Mutational analysis of a minibinder against a VapC family toxin

The target is a type II toxin-antitoxin system VapC family toxin from a Chloroflexota bacterium.

Target sequence: MSDSLHRISVDTNVVSAIVRENEYGASYLQLLDGFTPALTYFVRGELAAARWNRPRQTRLDALLAEYRYLPDPNERTIEAFVRVTAAATSLGFGAAIGTDLWILAQTNALGLPLMSHDSNAIRTAERAGIAYFTLNRRALAQIEQDRAALT

Starting binder sequence: SEIEEKIKFLSEIQKVLMEEYKKLEEKIKESKKGKLTEKEEEFLYTIVIQKVFERLALEKGKKKKAKKFSDSIKKLESENPEIDEAVKKKLSKN

The two are predicted to dock like this:
Amino acid sequence: MSDSLHRISVDTNVVSAIVRENEYGASYLQLLDGFTPALTYFVRGELAAARWNRPRQTRLDALLAEYRYLPDPNERTIEAFVRVTAAATSLGFGAAIGTDLWILAQTNALGLPLMSHDSNAIRTAERAGIAYFTLNRRALAQIEQDRAALT
Amino acid sequence: SEIEEKIKFLSEIQKVLMEEYKKLEEKIKESKKGKLTEKEEEFLYTIVIQKVFERLALEKGKKKKAKKFSDSIKKLESENPEIDEAVKKKLSKN
Repeated sequence: MSDSLHRISVDTNVVSAIVRENEYGASYLQLLDGFTPALTYFVRGELAAARWNRPRQTRLDALLAEYRYLPDPNERTIEAFVRVTAAATSLGFGAAIGTDLWILAQTNALGLPLMSHDSNAIRTAERAGIAYFTLNRRALAQIEQDRAALT
Repeated sequence: SEIEEKIKFLSEIQKVLMEEYKKLEEKIKESKKGKLTEKEEEFLYTIVIQKVFERLALEKGKKKKAKKFSDSIKKLESENPEIDEAVKKKLSKN
């Protein structure tokens, strides 16, 4: 029961980095230590739709046995979607950011932090007031520029 | 707020990574041996990530985990020999 106190919303690209064992995967896994990793409804869908080779599918299944599913989307998710869309629009993304808006919306509606490697998702999260973490250097550098543009 | 402390810790790690990377970037600028390419920047940053996590693992007494990060550095260097050489030359003195 106490595992729900420290949930962190994990984006598809972070799960992918861990499963693919790329240069960021071990570090993301280390950073999740002490949190309960959780998946939005939409990340669950993206992982289910992705095509993985058999070894990666086996690793994914083992990894996800330890992850929590977040409560299903509801009216608060829609309210959050409006706020997140406004943030994305202010950054010039519009509809091009796509499914990431729903991932951000469910994360925001539940008041959770986000771990993601996607630059546009992280920039939108920052603008929308979502606590975020990324190992993506370019995303962090771009956030500094985004903040300067507002002043 | 135990979760606030964990979020603060993650934010601090993020800040340390950027600070460590910027120090190396400034050294390269001061050496005047050329700017990093985009690929060289990403390579150097991933090395910084491994070094910071190796240090954190050692501080917690987790030698096996620290060795994994040390081995990751060797793997990154061996898999990217031209980029590694170029970055090392730009960081070198005389």

All structures and binding effects described here are computed predictions, not measurements.

The first mutant, Glu38Pro, replaces a second-helix glutamate of the binder that forms a salt bridge with target Arg138. Computed binding is about the same, and the starting design remains the incumbent, the best design so far. Pro38 makes no steady contact, while binder Tyr45 gains a hydrogen bond to the backbone of target Leu135. The salt bridge appears dispensable.

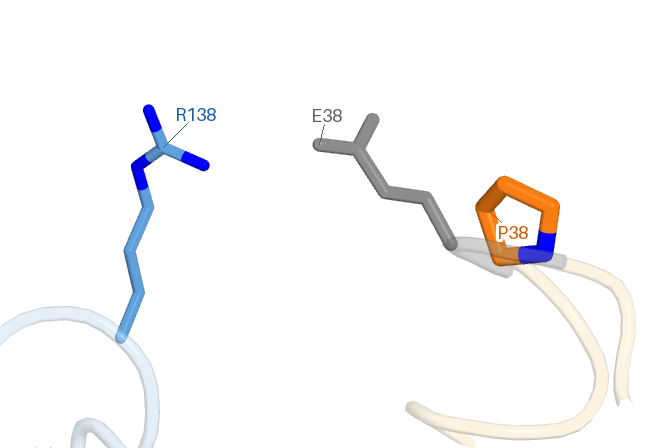
Glu38Pro is shown near target Arg138, with the old side chain gray, the new one orange and target residues blue. Here and below, any dashes link polar atoms that lie close in one sampled model; only those that persist from model to model count as bonds in the text.

Ile13Tyr/Met18Trp/Tyr21Glu/Glu42Trp changes binder residues that touch, respectively, target Leu31, Arg137 and Leu140, Arg137, and both Arg137 and Arg138. This mutant is predicted to bind far worse. No reliable pose emerges. Crowding by the larger rings and loss of the Glu42 salt bridge to Arg137 are plausible causes, but cannot be separated.

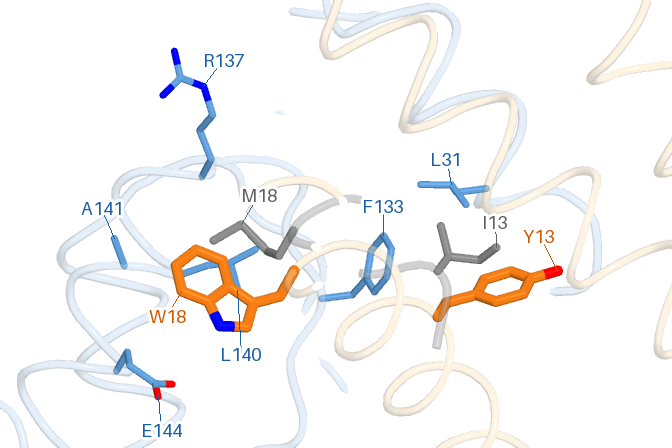
Met18Trp and Ile13Tyr are shown with target Leu31, Phe133, Arg137 and Leu140.

In Lys6Glu/Gln14Arg/Glu38Lys/Lys60Arg, the original Lys6 rests on target His6, Gly34 and Phe35. Gln14 lies against target Phe133 and Leu140 and hydrogen-bonds to the Thr134 backbone, Glu38 pairs with Arg138, and Lys60 grazes Gln30. Predicted binding is essentially unchanged. In a shifted pose, Glu6 retains His6 and Phe35, and Arg14 retains its packing while bonding to the backbone of target Tyr132. Lys38 and Arg60 make no lasting contact, which again suggests that position 38 contributes little.

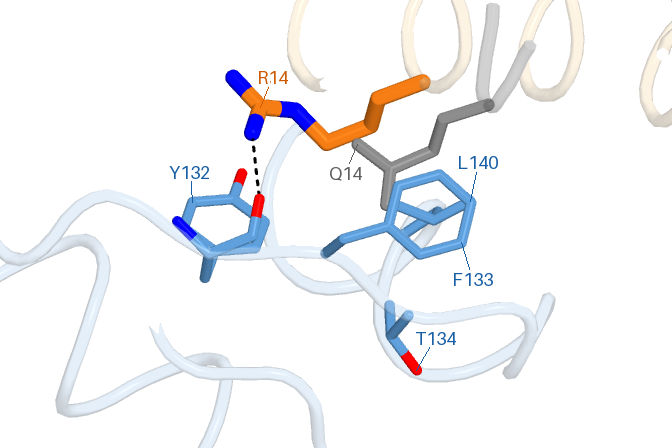
Gln14Arg is shown with target Tyr132, Phe133, Thr134 and Leu140.

Ile7Val/Leu10Tyr/Glu41Asp/Phe53Tyr alters the binder's Ile7, on target Pro113 and Ala131; Leu10, on Leu31, Phe35 and Phe133; Glu41, paired with Arg137; and Phe53, on Ser27, Gln30 and Leu31. Computed binding goes down sharply. The complex cannot be placed with confidence. One possibility is that the tyrosines bring bulk and polar hydroxyls that the hydrophobic patch around target Leu31 cannot accommodate.

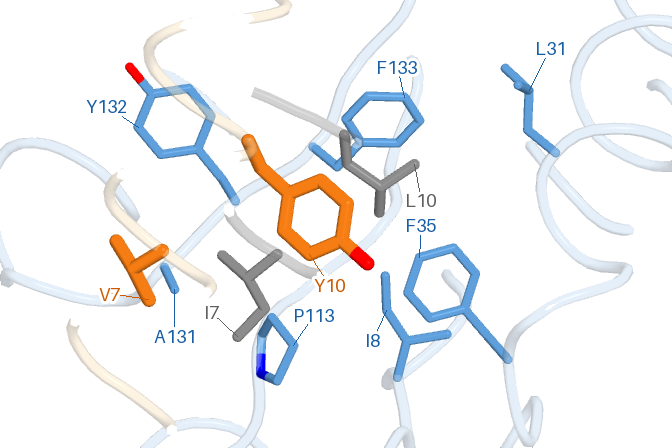
Leu10Tyr and Ile7Val are shown with target Leu31, Phe35, Pro113, Ala131 and Phe133.

Tyr45Lys replaces a second-helix ring that lies against target Arg137. This single mutation is predicted to impair binding severely. Lys45 still touches Arg137, placing two positive charges close together, and binder Met18 loses its contact with that arginine while Glu38 loses its bridge to Arg138. Charge repulsion is the likely cause.

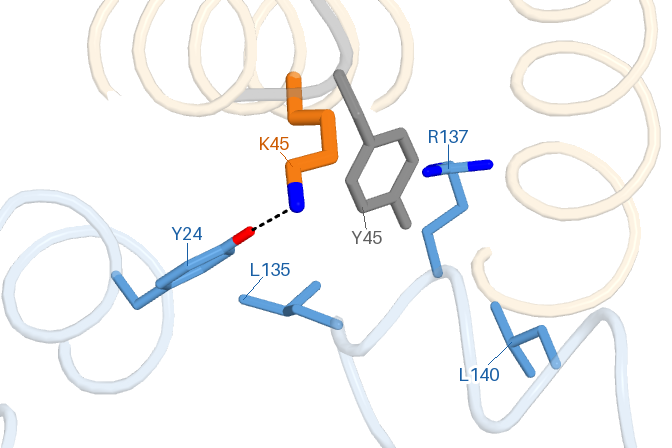
Tyr45Lys is shown with target Tyr24, Leu135, Arg137 and Leu140.

Glu2Lys reverses the charge of a residue near the binder's amino terminus that touches and hydrogen-bonds to target His6. The predicted effect is negligible. Lys2 only brushes the histidine, so the hydrogen bond seems to be worth little.

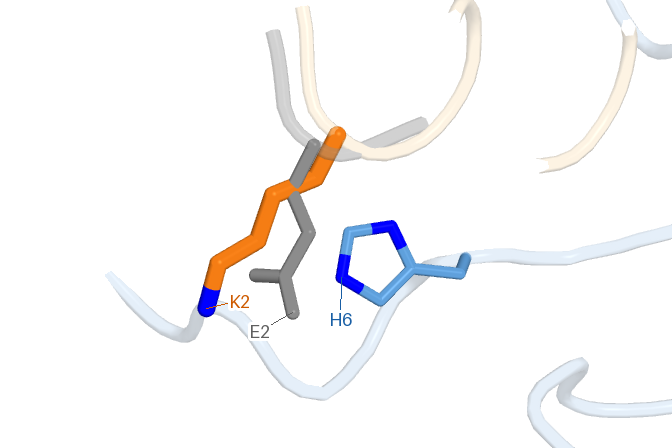
Glu2Lys is shown beside target His6.

Glu2Gln puts a neutral amide in place of the same His6-bonded glutamate. Computed binding again holds level. Gln2 rests on target His6 without the hydrogen bond, supporting the view that this peripheral position is insensitive to charge.

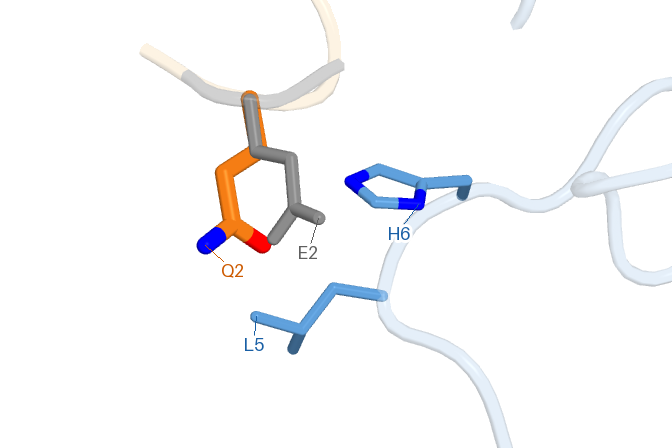
Glu2Gln is shown with target Leu5 and His6.

Lys6Leu/Gln14Arg/Lys22Asp/Phe53Pro changes the binder residues facing target Phe35, Phe133 and Leu31, together with Lys22, which forms a salt bridge with target Glu144. The mutant is predicted to bind much more weakly. It has no dependable pose. Because Arg14 was tolerated earlier, suspicion falls on the others: proline removes an aromatic contact and can disrupt the second helix, and Asp22 could repel Glu144.

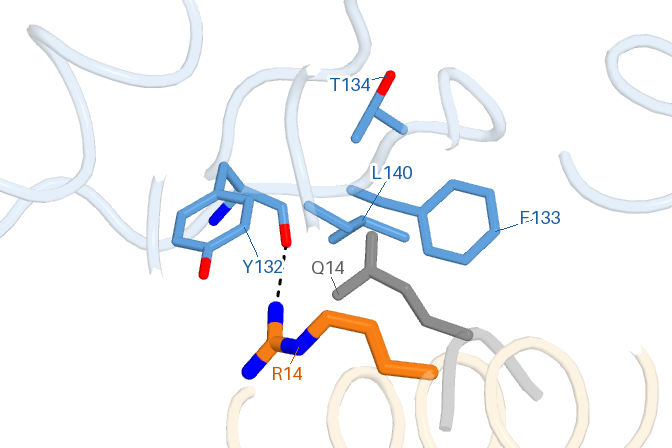
Gln14Arg is shown among target Tyr132, Phe133, Thr134 and Leu140.

Lys6Arg/Leu10Val/Tyr45Val/Leu76Arg involves the binder's Lys6 and Leu10, which share target Phe35, Tyr45, which lies on Arg137, and third-helix Leu76, which skims Glu23. The combination is expected to hurt binding. The pose moves, and Arg6 bonds to the backbone of target Ser4 but comes near the like-charged Arg7. Val10 touches target Phe35 and Pro113 instead of reaching Leu31 and Phe133, and Val45 hardly meets Arg137. These losses probably outweigh a new salt bridge from Arg76 to target Glu23.

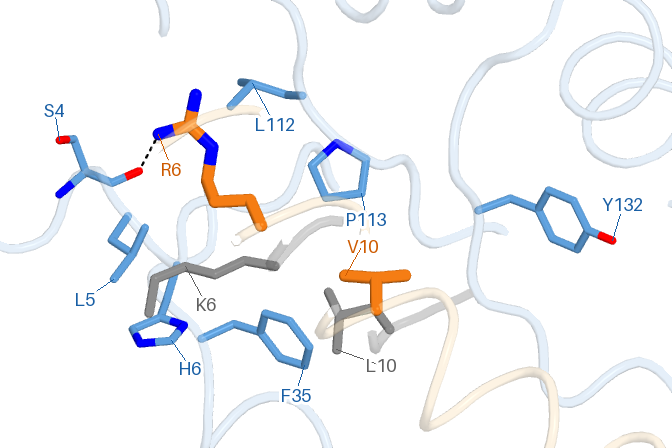
Lys6Arg and Leu10Val are shown with target Ser4, His6, Phe35 and Pro113, the old binder laid onto the new pose.

In Lys6Arg/Ile7Leu/Met18Val/Thr46Tyr, the outgoing residues touch, in order, target His6, Gly34 and Phe35; Pro113 and Ala131; Arg137 and Leu140; and Glu23 and Tyr24. Computed binding goes down. Arg6 adds a hydrogen bond to the target's Gly34 backbone and Tyr46 keeps the threonine's partners, but Leu7 loses Ala131 and Val18 loses Arg137. Thinner packing may contribute, although the contacts do not single out a cause.

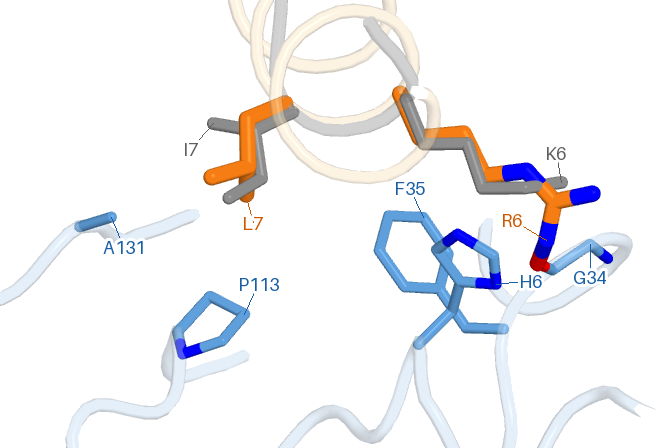
Lys6Arg and Ile7Leu are shown with target His6, Gly34, Phe35, Pro113 and Ala131.

Ile3Leu/Ile7Ala/Leu17Met/Met18Leu is confined to the first helix, where Ile3 touches target His6, Ile7 touches Pro113 and Ala131, Leu17 grazes Leu135, and Met18 touches Arg137 and Leu140. Binding is predicted to be far worse. Leu3 and Ala7 make only glancing contacts, Met17 has no stable partner, and Leu18 keeps only Leu140. Loss of packing along the helix is a reasonable explanation.

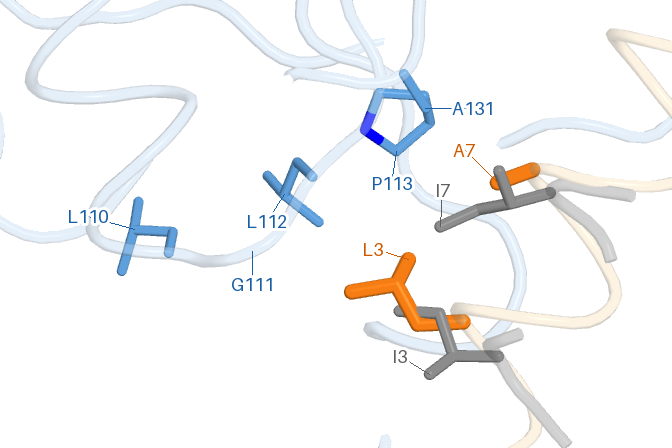
Ile3Leu and Ile7Ala are shown with target Gly111, Leu112, Pro113 and Ala131, the old binder laid onto the new pose.

Gln50Asn shortens a second-helix amide that hydrogen-bonds to the backbone of target Glu23. The mutant is predicted to bind about as well as the incumbent. Asn50 makes no steady contact and binder Thr46 leaves target Tyr24, so neither interaction appears essential.

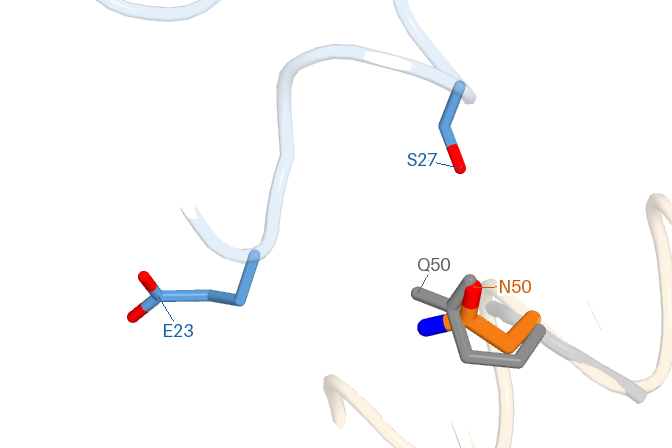
Gln50Asn is shown with target Glu23 and Ser27.

Lys6Glu/Glu41Leu/Phe53Trp/Lys65Phe replaces the binder's Lys6 near target Phe35, Glu41 paired with Arg137, Phe53 on Ser27, Gln30 and Leu31, and Lys65, which hydrogen-bonds to Gln30. A large drop in binding is predicted. The binder shifts, with Glu6 keeping only target His6, Leu41 out of steady contact and Phe65 on target Asp33 and Gly34. Trp53 lies on target Leu31, Phe35 and Phe133, while binder Leu10 loses Leu31. The larger ring may displace the first helix, and the lost polar contacts may add to the cost.

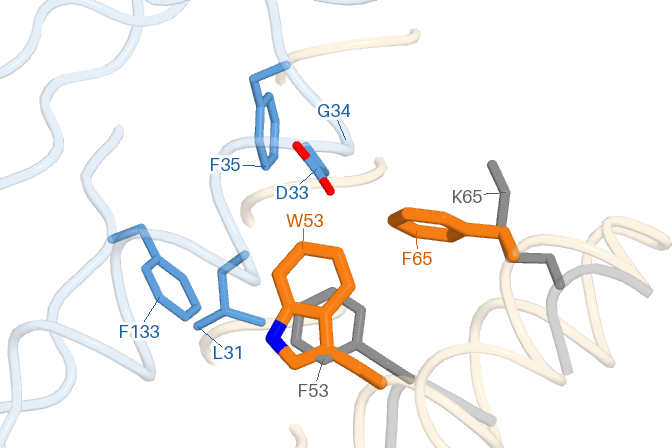
Phe53Trp and Lys65Phe are shown with target Leu31, Asp33, Gly34, Phe35 and Phe133, the old binder laid onto the new pose.

Lys60Gln changes a second-helix residue that makes only marginal contact with target Gln30. The mutation is predicted to improve binding, and this mutant becomes the incumbent. Gln60 hydrogen-bonds to Gln30, binder Ile13 gains target Phe133, and binder Tyr45 touches and bonds to target Leu135. A neutral amide may pair with Gln30 more readily than lysine or the arginine tried earlier.

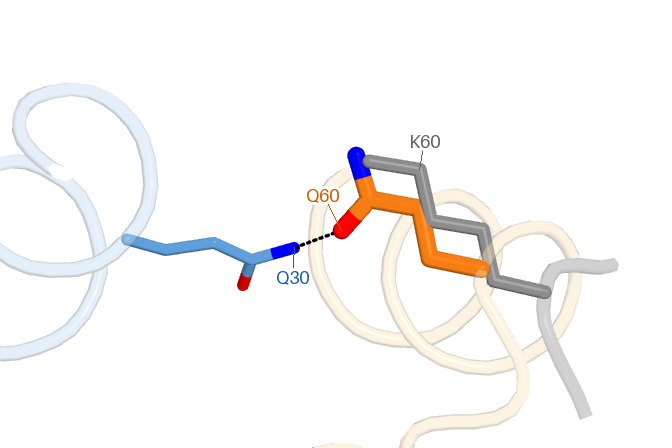
Lys60Gln is shown beside target Gln30.

Lys6Arg/Ile7Leu/Glu25Asp/Tyr45Asp is built on the Gln60 incumbent. There, Lys6 contacts target His6, Gly34 and Phe35, Ile7 contacts Pro113 and Ala131, Glu25 has no steady partner, and Tyr45 contacts Leu135 and Arg137. The mutant is predicted to bind more tightly, and all four mutations are carried forward. In a shifted pose, Arg6 bonds to the backbone of target Asp33, and both Arg6 and Leu7 rest on Phe35. Asp25 and Asp45 each form a salt bridge with target Arg137, and Asp45 also hydrogen-bonds to Tyr24. Since Arg6 and Leu7 appeared together in a mutant with weaker predicted binding, the aspartates are the likelier source of the gain, consistent with the Lys45 result. Neither is tested alone.

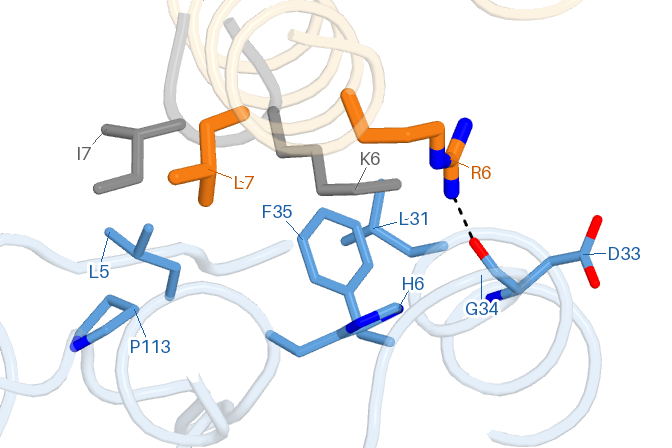
Lys6Arg and Ile7Leu are shown with target His6, Asp33, Gly34, Phe35 and Pro113.

Ser11Ile/Met18Val/Tyr21Phe/Thr46Asn modifies this new incumbent, in which Ser11 brushes target Phe133, Met18 lies on Leu140, Ile143 and Glu144, and Thr46 touches Glu23. Tyr21 contacts target Leu135, Arg137 and Leu140 and bonds to the Leu135 backbone. Computed binding barely moves, so the incumbent stays. Ile11 settles on Phe133, Asn46 adds target Tyr24, and binder Lys22 pairs with Glu144, whereas Val18 keeps only Leu140 and Phe21 loses Leu135. The gains and losses may cancel.

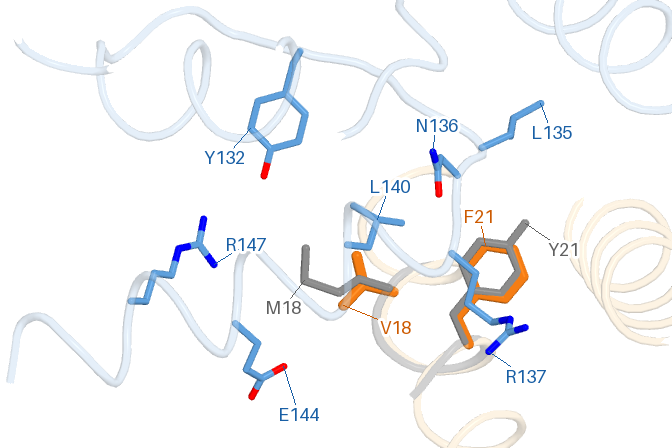
Tyr21Phe and Met18Val are shown with target Leu135, Arg137, Leu140 and Glu144.

The best design overall is Lys6Arg/Ile7Leu/Glu25Asp/Tyr45Asp/Lys60Gln. It has a confidently modelled interface and is predicted to bind far better than the starting design.

Final binder sequence: SEIEERLKFLSEIQKVLMEEYKKLDEKIKESKKGKLTEKEEEFLDTIVIQKVFERLALEQGKKKKAKKFSDSIKKLESENPEIDEAVKKKLSKN

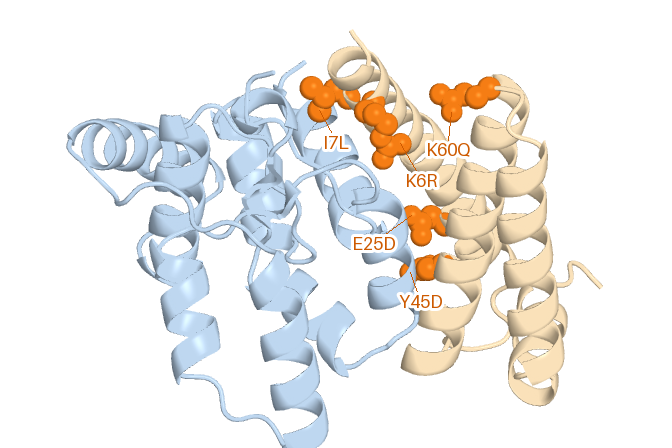
The final complex is shown with the target pale blue, the binder pale orange and the side chains that differ from the start as orange spheres.

The predictions favor a binder that covers the target's hydrophobic surface and surrounds its Arg137 with negative charge. Binder Leu7, Leu10, Ile13 and Phe53 supply nonpolar packing across target Leu31, Phe35 and Phe133, while Leu17, Met18, Tyr21 and Ile49 cover Leu135 and Leu140. Acidic side chains at binder positions 25, 41 and 45 pair with Arg137. At the margins, binder Arg6 and Gln14 bond to the target backbone, and Lys65 pairs with target Asp33. Glutamine is favored at position 60, although its bond to Gln30 is not evident in the final pose. Positions 2, 38 and 50 tolerate the substitutions tried in the starting design.

The clearest thing to avoid is a positive charge at binder position 45. The predictions also favor keeping Leu10, Phe53 and the packing along the first helix, since every mutant that alters position 10 or 53, or places alanine at 7, is predicted to bind worse, though always in company with other mutations.